Fitting a small helical binder to a bacterial sulfurtransferase

This site on a bacterial sulfurtransferase posed a problem of mixed chemistry. Greasy isoleucine and proline side chains lay among glutamates and arginines, with much of the surface built from loops. A binder had to cover the nonpolar parts while finding acceptable company for charges of both signs.

The target sequence: MAKTFQNMVEEARQDVSPVSPEEAQHKIEQNPNTLVVDVREPSGIAETGSIPGSLNVPLGTLAIGADQQLPEEMRNAELQDRSRPVITTCALGGQATLAAKTLKDMGFTDVRFIEEGFKGWQEAGLPVEHRTTSG

The starting binder, 86 residues long: SEEEERERRARALVRFWLRIMEKIGEAFERGEPAAEIIFERNLRRLRRSRDLSRELKREIIREFRRRHRRSLSRFVRRQIRRFLRE

A model of the two together, with the target as the first chain:
């Protein structure tokens, strides 16, 4: 039977752990090596801003950027350390859940996703930053 | 007012970055091998912020230097000087 998007998110949630926005903020502040990966398209980030210090890697290129066997020019240098704690985010939480599952399957040892995505972060009143794009 | 709200958001960002920089400084004090690369990554991200004035960014970095000066490598001190010269 073909899976729906929601089926895929539900399956992924069995393997990866959510964090609340406040828990995510605490983890980021306590360990500055924590990588927040925002999997939205750049236009969405331009509209709302992002979590301070986050890295934008759209979901469609995430696995390629995190790969360790593809040619070096296809990889994202910040995604090459499997021991680095990662928190994924998106607009509402579903794509971030799939992103977290992808990275866990690729060998990342500490991957969480933000419950309700950036919407939850904003509604919690947490700091938001607007930045120039970077790889 | 809008001005007051903007100032509140900037203060929240300053507090966030001060907390990040303090943890990086503690990593330098512990001699952690990764402290320099973590510093470089965060300095780059702070520099790109459009919600903090240049002066607020400088204040954050001056506080970091003041608190952790004895634990910073020559490389890191050079990066700080470059950052502050704007």
């Amino acid at each position: 039977m073909a899976k729906t998007f929601q089926n895929m998110v539900e399956e992924a949630r069995q393997d990866v752990s959510p964090v609340s926005p406040e828990e995510a903020q605490h983890k980021i502040e306590q360990n500055p090596n924590t990588l927040v990966v925002d999997v939205r398209e750049p236009s969405g980030i331009a509209e709302t801003g992002s979590i301070p210090g986050s890295l934008n890697v759209p979901l469609g290129t995430l696995a390629i950027g995190a790969d360790q066997q593809l040619p070096e020019e296809m990889r994202n240098a910040e995604l090459q350390d499997r021991s680095r704690p990662v928190i994924t985010t998106c607009a509402l939480g579903g794509q971030a859940t799939l992103a977290a599952k992808t990275l866990k399957d690729m060998g990342f040892t500490d991957v969480r996703f933000i419950e309700e995505g950036f919407k939850g972060w904003q509604e919690a009143g947490l700091p938001v930053e607007h930045r120039t794009t970077s790889g | 007012s809008e001005e007051e709200e903007r100032e509140r958001r900037a203060r929240a960002l300053v507090r966030f970055w001060l907390r990040i920089m303090e943890k990086i400084g503690e990593a330098f004090e512990r001699g952690e091998p990764a402290a320099e690369i973590i510093f470089e990554r965060n300095l780059r991200r702070l520099r790109r912020s459009r919600d903090l004035s240049r002066e607020l960014k400088r204040e954050i970095i001056r506080e970091f230097r003041r608190r952790h000066r004895r634990s910073l490598s020559r490389f890191v001190r050079r990066q700080i000087r470059r950052f502050l010269r704007e």

All structures and outcomes described here were computed, not measured. Each mutant was made from the best design so far, the template, and compared with it.

At the start, the binder's first helix laid Leu13, Phe16 and Ile20 across a patch formed by the target's Ile28 and Pro52. Its second helix presented several arginines, and the following loop ran alongside the target's Glu129, His130 and Arg131.

The first mutant combined Arg41 to Ile, Arg50 to Lys and Asp51 to Met, and was predicted to be harmful to binding. Ile41 escaped the old arginine's repulsion from the target's Arg84 but hardly reached the surface. In the binder's loop, both new residues gave up hydrogen bonds to the target's His130 and bonded with Glu129 instead. Losing the His130 attachment may have outweighed the relief.

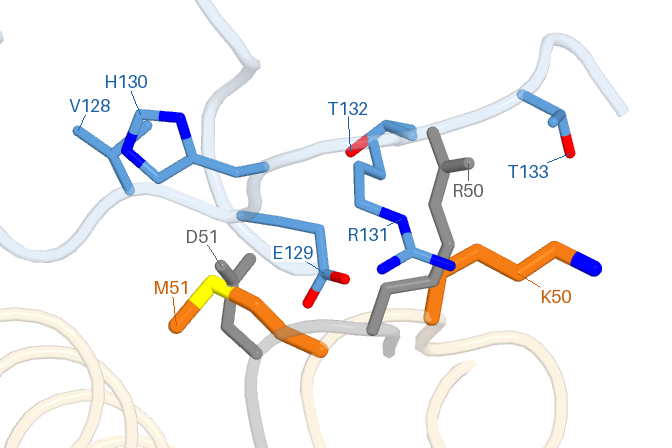
Arg50 to Lys and Asp51 to Met near the target's Glu129, His130 and Arg131, with old side chains gray, new ones orange and target residues blue. Dashes in these pictures mark polar contacts in a single prediction; the text follows the consensus of the predictions, so the two can differ.

My guess from the model was that Leu13 to Phe weakened binding greatly. The leucine had rested against the target's Pro52 and Glu129, whereas the mutant had no reliable placement at all. Both side chains are hydrophobic, so the larger, flatter ring was probably the wrong shape for this spot.

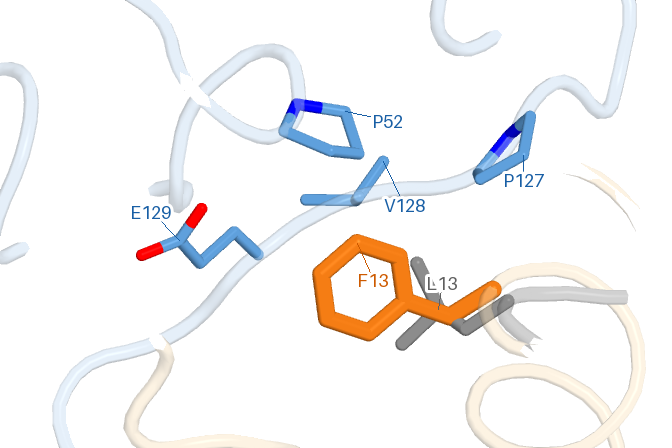
Leu13 to Phe beside the target's Pro52 and Glu129.

Following Phe16 to Ile, Ile20 to Thr and Arg50 to Leu, the binder was expected to hold the target far less tightly. No trustworthy complex emerged. Phe16 and Ile20 had both covered the target's Ile28, and shrinking them together plausibly thinned that cover, although removing Arg50 from beside the target's His130 and Arg131 could also have mattered.

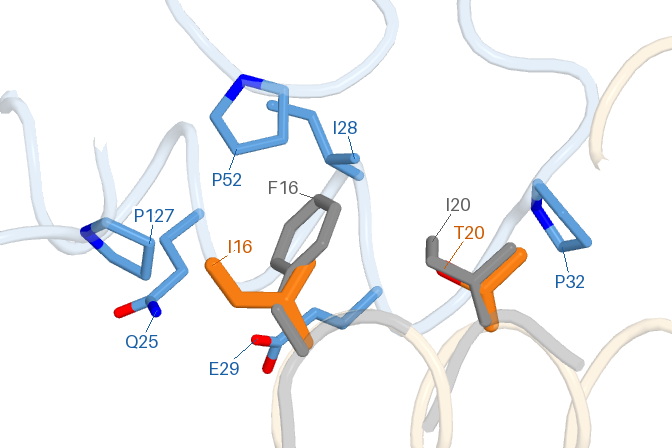
Phe16 to Ile and Ile20 to Thr, laid onto the template's pose, near the target's Ile28, Glu29 and Pro52.

The mutant carrying Phe16 to Tyr, Arg48 to Ser and Ser49 to Trp performed much worse than the template in the predictions. It too lacked a dependable pose. Tyrosine added a hydroxyl to a ring that had lain against the target's Ile28 and Pro52, while tryptophan replaced a small serine hydrogen-bonded to the target's Glu129. Either might have been hard to accommodate.

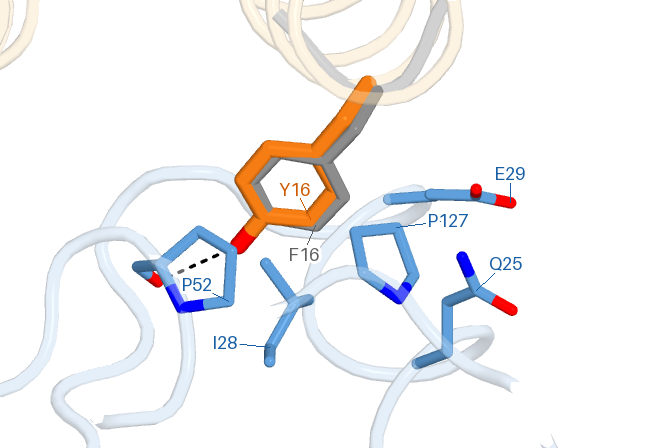
Phe16 to Tyr near the target's Ile28, Glu29 and Pro52.

The modeled complex suggested that Arg48 to Glu tightened binding. The arginine had pressed against the target's Arg131, one positive charge beside another. Glutamate formed a salt bridge there and gained a backbone hydrogen bond to the target's Thr132, while the binder's Asn42 picked up one to Pro32. Turning repulsion into attraction was the likely benefit, and this mutant became the template.

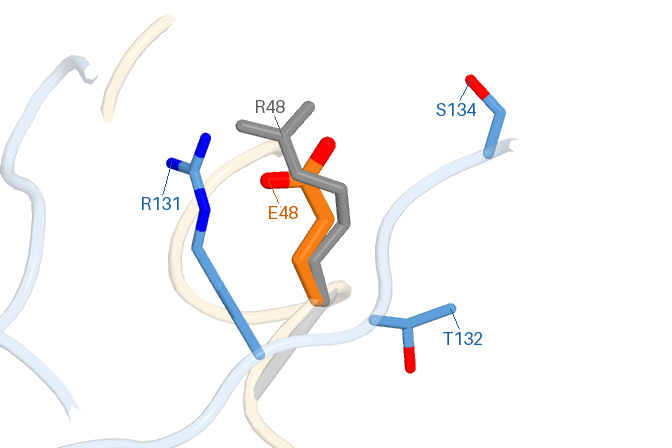
Arg48 to Glu beside the target's Arg131 and Thr132.

For predicted binding, the combination of Leu13 to Asn, Trp17 to Asn and Asp51 to Leu was very harmful. Asn13 found a hydrogen bond to the backbone of the target's Val128 but gave up the leucine's packing. Asn17 lost the tryptophan's bond to the target's Glu129, and Leu51 could not reproduce the aspartate's bonds to His130. The new polar contact was apparently poor compensation.

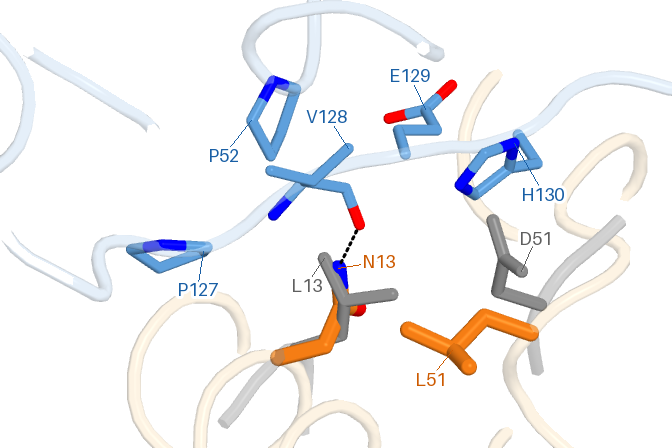
Leu13 to Asn and Asp51 to Leu near the target's Pro52, Val128, Glu129 and His130.

My reading of the prediction was that Arg19 to Lys, Arg41 to Glu and Arg50 to Glu together weakened binding. Lys19 preserved the salt bridge to the target's Glu29, and Glu50 kept the backbone bond to His130. Glu41 paired with the target's Arg84 but also approached its Glu78. With opposite charges flanking that position, the reversal may simply have traded one repulsion for another.

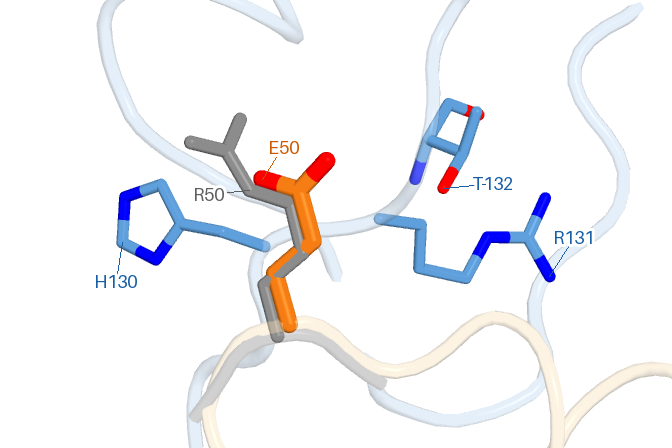
Arg50 to Glu alongside the target's His130, Arg131 and Thr132.

After Ser49 to Asp, the binder was predicted to bind much less tightly. The serine hydroxyl had hydrogen-bonded to the target's Glu129. Aspartate put a negative charge beside that carboxylate, and the bond from the binder's Trp17 to the same glutamate also vanished. Glu129 seemed to need hydrogen-bond donors around it.

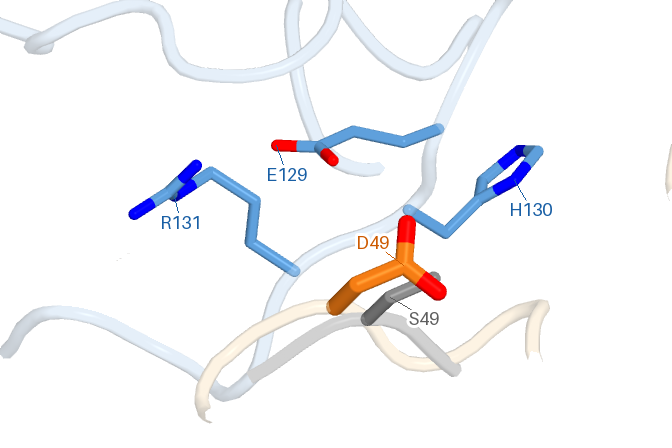
Ser49 to Asp next to the target's Glu129.

A mutant with Arg41 to Ile, Glu48 to Lys and Ser49 to Tyr fared far worse than the template in the calculations. Its position on the target was unresolved, leaving only the old contacts as a guide. Lysine would have restored a positive charge near the target's Arg131, and tyrosine may have crowded the space beside Glu129.

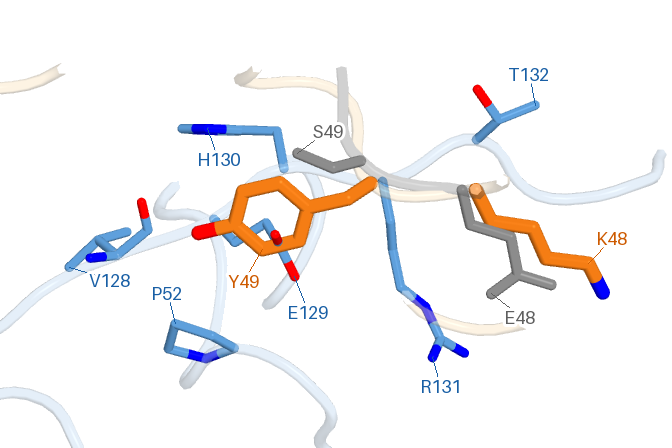
Ser49 to Tyr and Glu48 to Lys, laid onto the template's pose, near the target's Glu129 and Arg131.

Modeling indicated that Arg50 to Glu, on its own, left binding about the same. The backbone hydrogen bond to the target's His130 survived, as did packing against His130 and Arg131. A contact made through the main chain can evidently tolerate a charge reversal. This also pointed to position 19 or 41 as the source of the earlier loss involving Glu50.

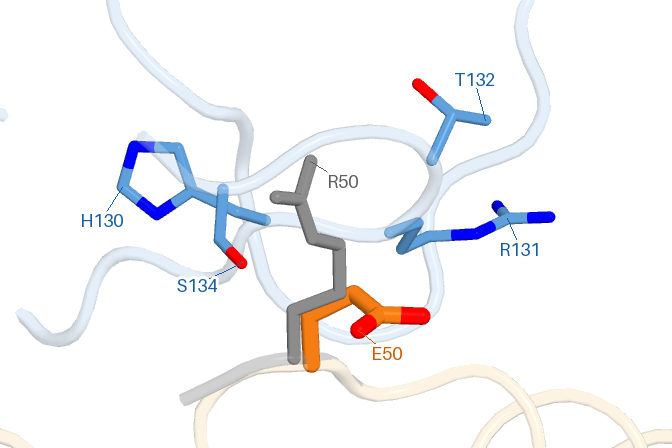
Arg50 to Glu near the target's His130 and Arg131.

For binding to the target, Ala12 to Lys was computed to be essentially inconsequential. Alanine had only grazed the target's Pro127, while lysine lay against it and hydrogen-bonded to the backbone of Gly125. Those added contacts brought no clear gain, perhaps because holding a flexible lysine still has its own cost. The template kept its alanine.

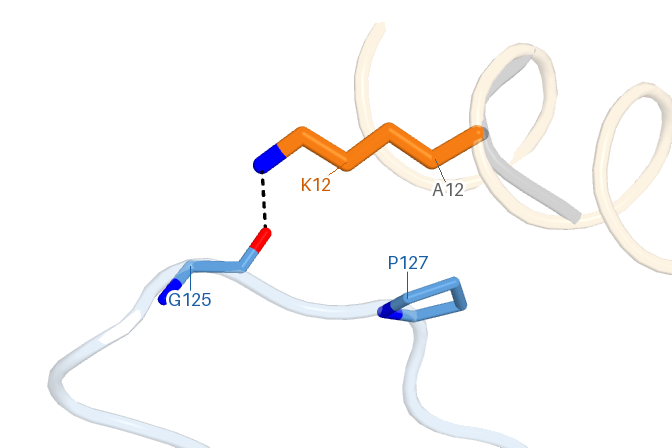
Ala12 to Lys beside the target's Gly125 and Pro127.

I inferred from the model that Arg19 to Pro, Ile24 to Pro and Ile38 to Thr weakened binding severely. The salt bridge from position 19 to the target's Glu29 disappeared, both former isoleucine positions left the target's Pro32, and the binder shifted, with Thr38 bonding to the target's Glu78. Proline lacks the amide hydrogen that a helix relies on, so the first helix may have been compromised as well.

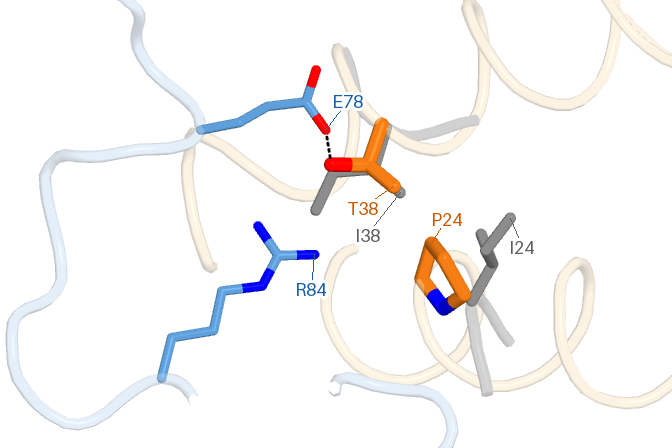
Ile38 to Thr and Ile24 to Pro, with the old binder laid onto the new pose, and the target's Glu78 and Arg84.

With Ile38 to Tyr, Arg41 to Trp and Glu48 to Asp, the expected grip on the target was far looser. Tyr38 still contacted the target's Pro32 and Asn33, and Trp41 lay against its Glu78 and Arg84. Asp48 kept the backbone bond to the target's Thr132 but lost the Arg131 salt bridge, presumably for lack of reach. The new aromatic rings may have shared the blame.

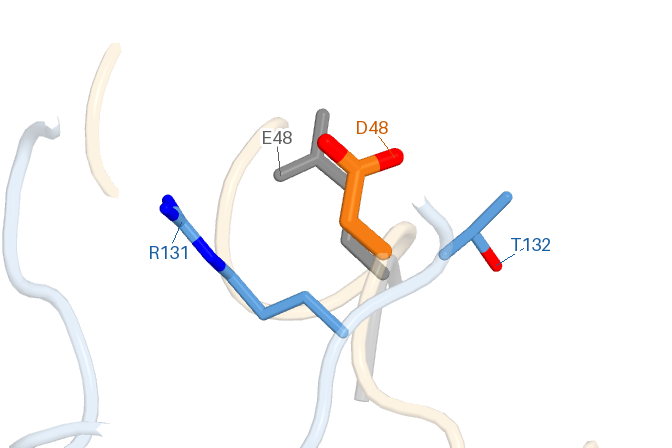
Glu48 to Asp beside the target's Arg131 and Thr132.

The Leu13 to Met, Phe16 to Leu and Ile20 to Leu mutant was predicted to perform far below the template. All three substitutions were conservative on paper. Yet Met13 and Leu16 left the target's Pro52, and Leu16 and Leu20 left its Ile28, settling against Pro127 and Pro32 respectively. This patch appeared to demand particular shapes as well as hydrophobicity.

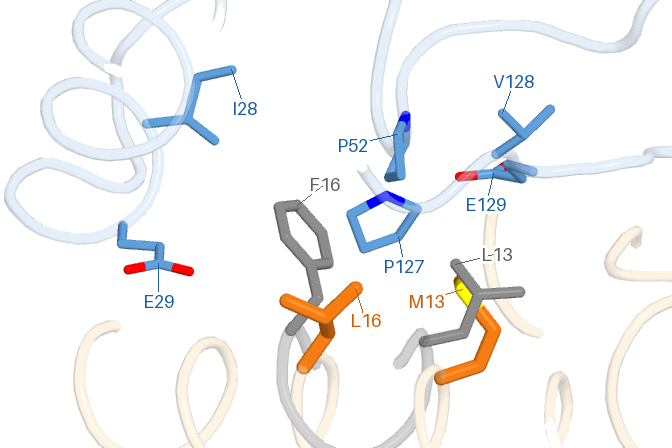
Phe16 to Leu and Leu13 to Met near the target's Ile28, Pro52 and Pro127.

The computed complex suggested that Ala12 to Lys, Trp17 to Tyr and Asn42 to Trp together tightened binding. Trp42 retained the hydrogen bond to the backbone of the target's Pro32 and spread across Ile28, Pro52 and Gly53, extending the nonpolar cover. Tyr17 kept a hydrogen bond to the target's Glu129 and packed against it, while Lys12 again reached Gly125 and Pro127. Since lysine alone had made little difference, the aromatic substitutions were the likelier contributors, though neither was tested separately. All three entered the template.

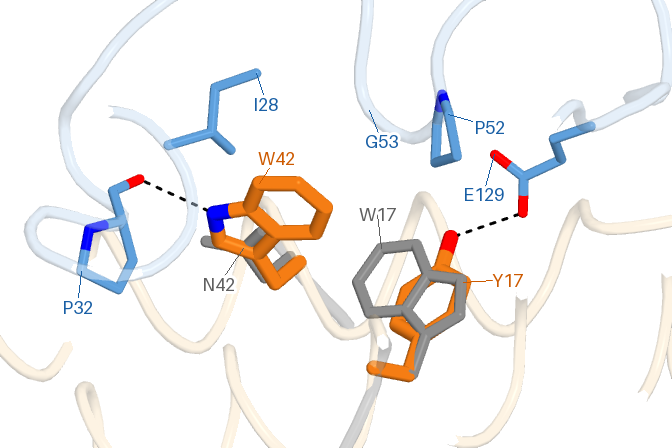
Asn42 to Trp and Trp17 to Tyr near the target's Ile28, Pro32, Pro52, Gly53 and Glu129.

Combining Lys12 to Met, Ile38 to His and Arg41 to Asn was harmful to modeled binding. Met12 stayed on the target's Pro127 without the Gly125 bond, and His38 kept the isoleucine's partners. Asn41 made no lasting contact, whereas arginine in this template had bonded to the target's Asn33 and Glu78. The binder's Glu48 also lost its salt bridge. These polar losses probably added up.

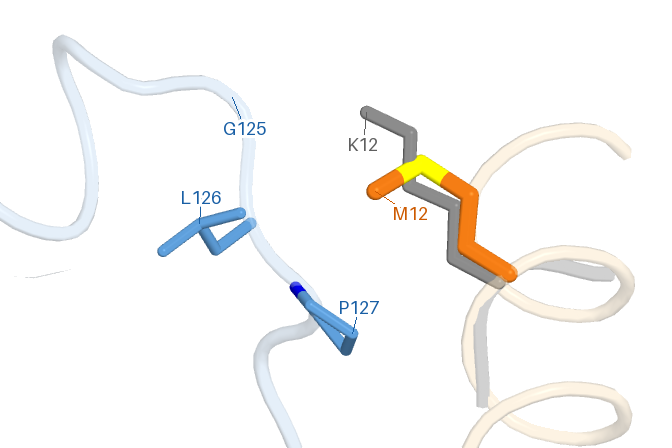
Lys12 to Met beside the target's Gly125, Leu126 and Pro127.

The best design therefore carried Ala12 to Lys, Trp17 to Tyr, Asn42 to Trp and Arg48 to Glu. It was predicted to bind far better than the start, with a confidently modeled interface.

Its sequence: SEEEERERRARKLVRFYLRIMEKIGEAFERGEPAAEIIFERWLRRLRESRDLSRELKREIIREFRRRHRRSLSRFVRRQIRRFLRE

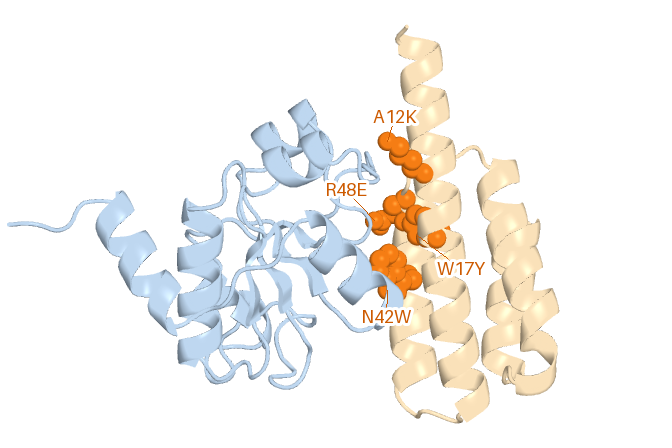
The whole final complex, with the target pale blue, the binder pale orange and side chains that differ from the start as orange spheres.

The predictions favored a binder that covered the target's Ile28 and Pro52 with well-fitted nonpolar side chains: Leu13, Phe16 and Ile20, joined by Trp42, with Ile24 and Ile38 on the target's Pro32. Around that cover, they favored hydrogen-bond donors for the target's Glu129, a small serine at binder position 49 and an aromatic donor at 17. The target's Arg131 was best met by a full-length glutamate at 48, and its His130 by Asp51 and the backbone of residue 50. The binder's Arg19 paired with the target's Glu29, and Arg41, Arg44 and Arg45 with Glu78. Positions 12 and 50 allowed some freedom.

The clearest things to avoid were a phenylalanine at binder position 13, an acid at 49 and a positive charge at 48. Evidence from combined substitutions also argued against reshaping Phe16 and Ile20, putting prolines in the first helix, or removing Arg41 merely because it sat near another arginine.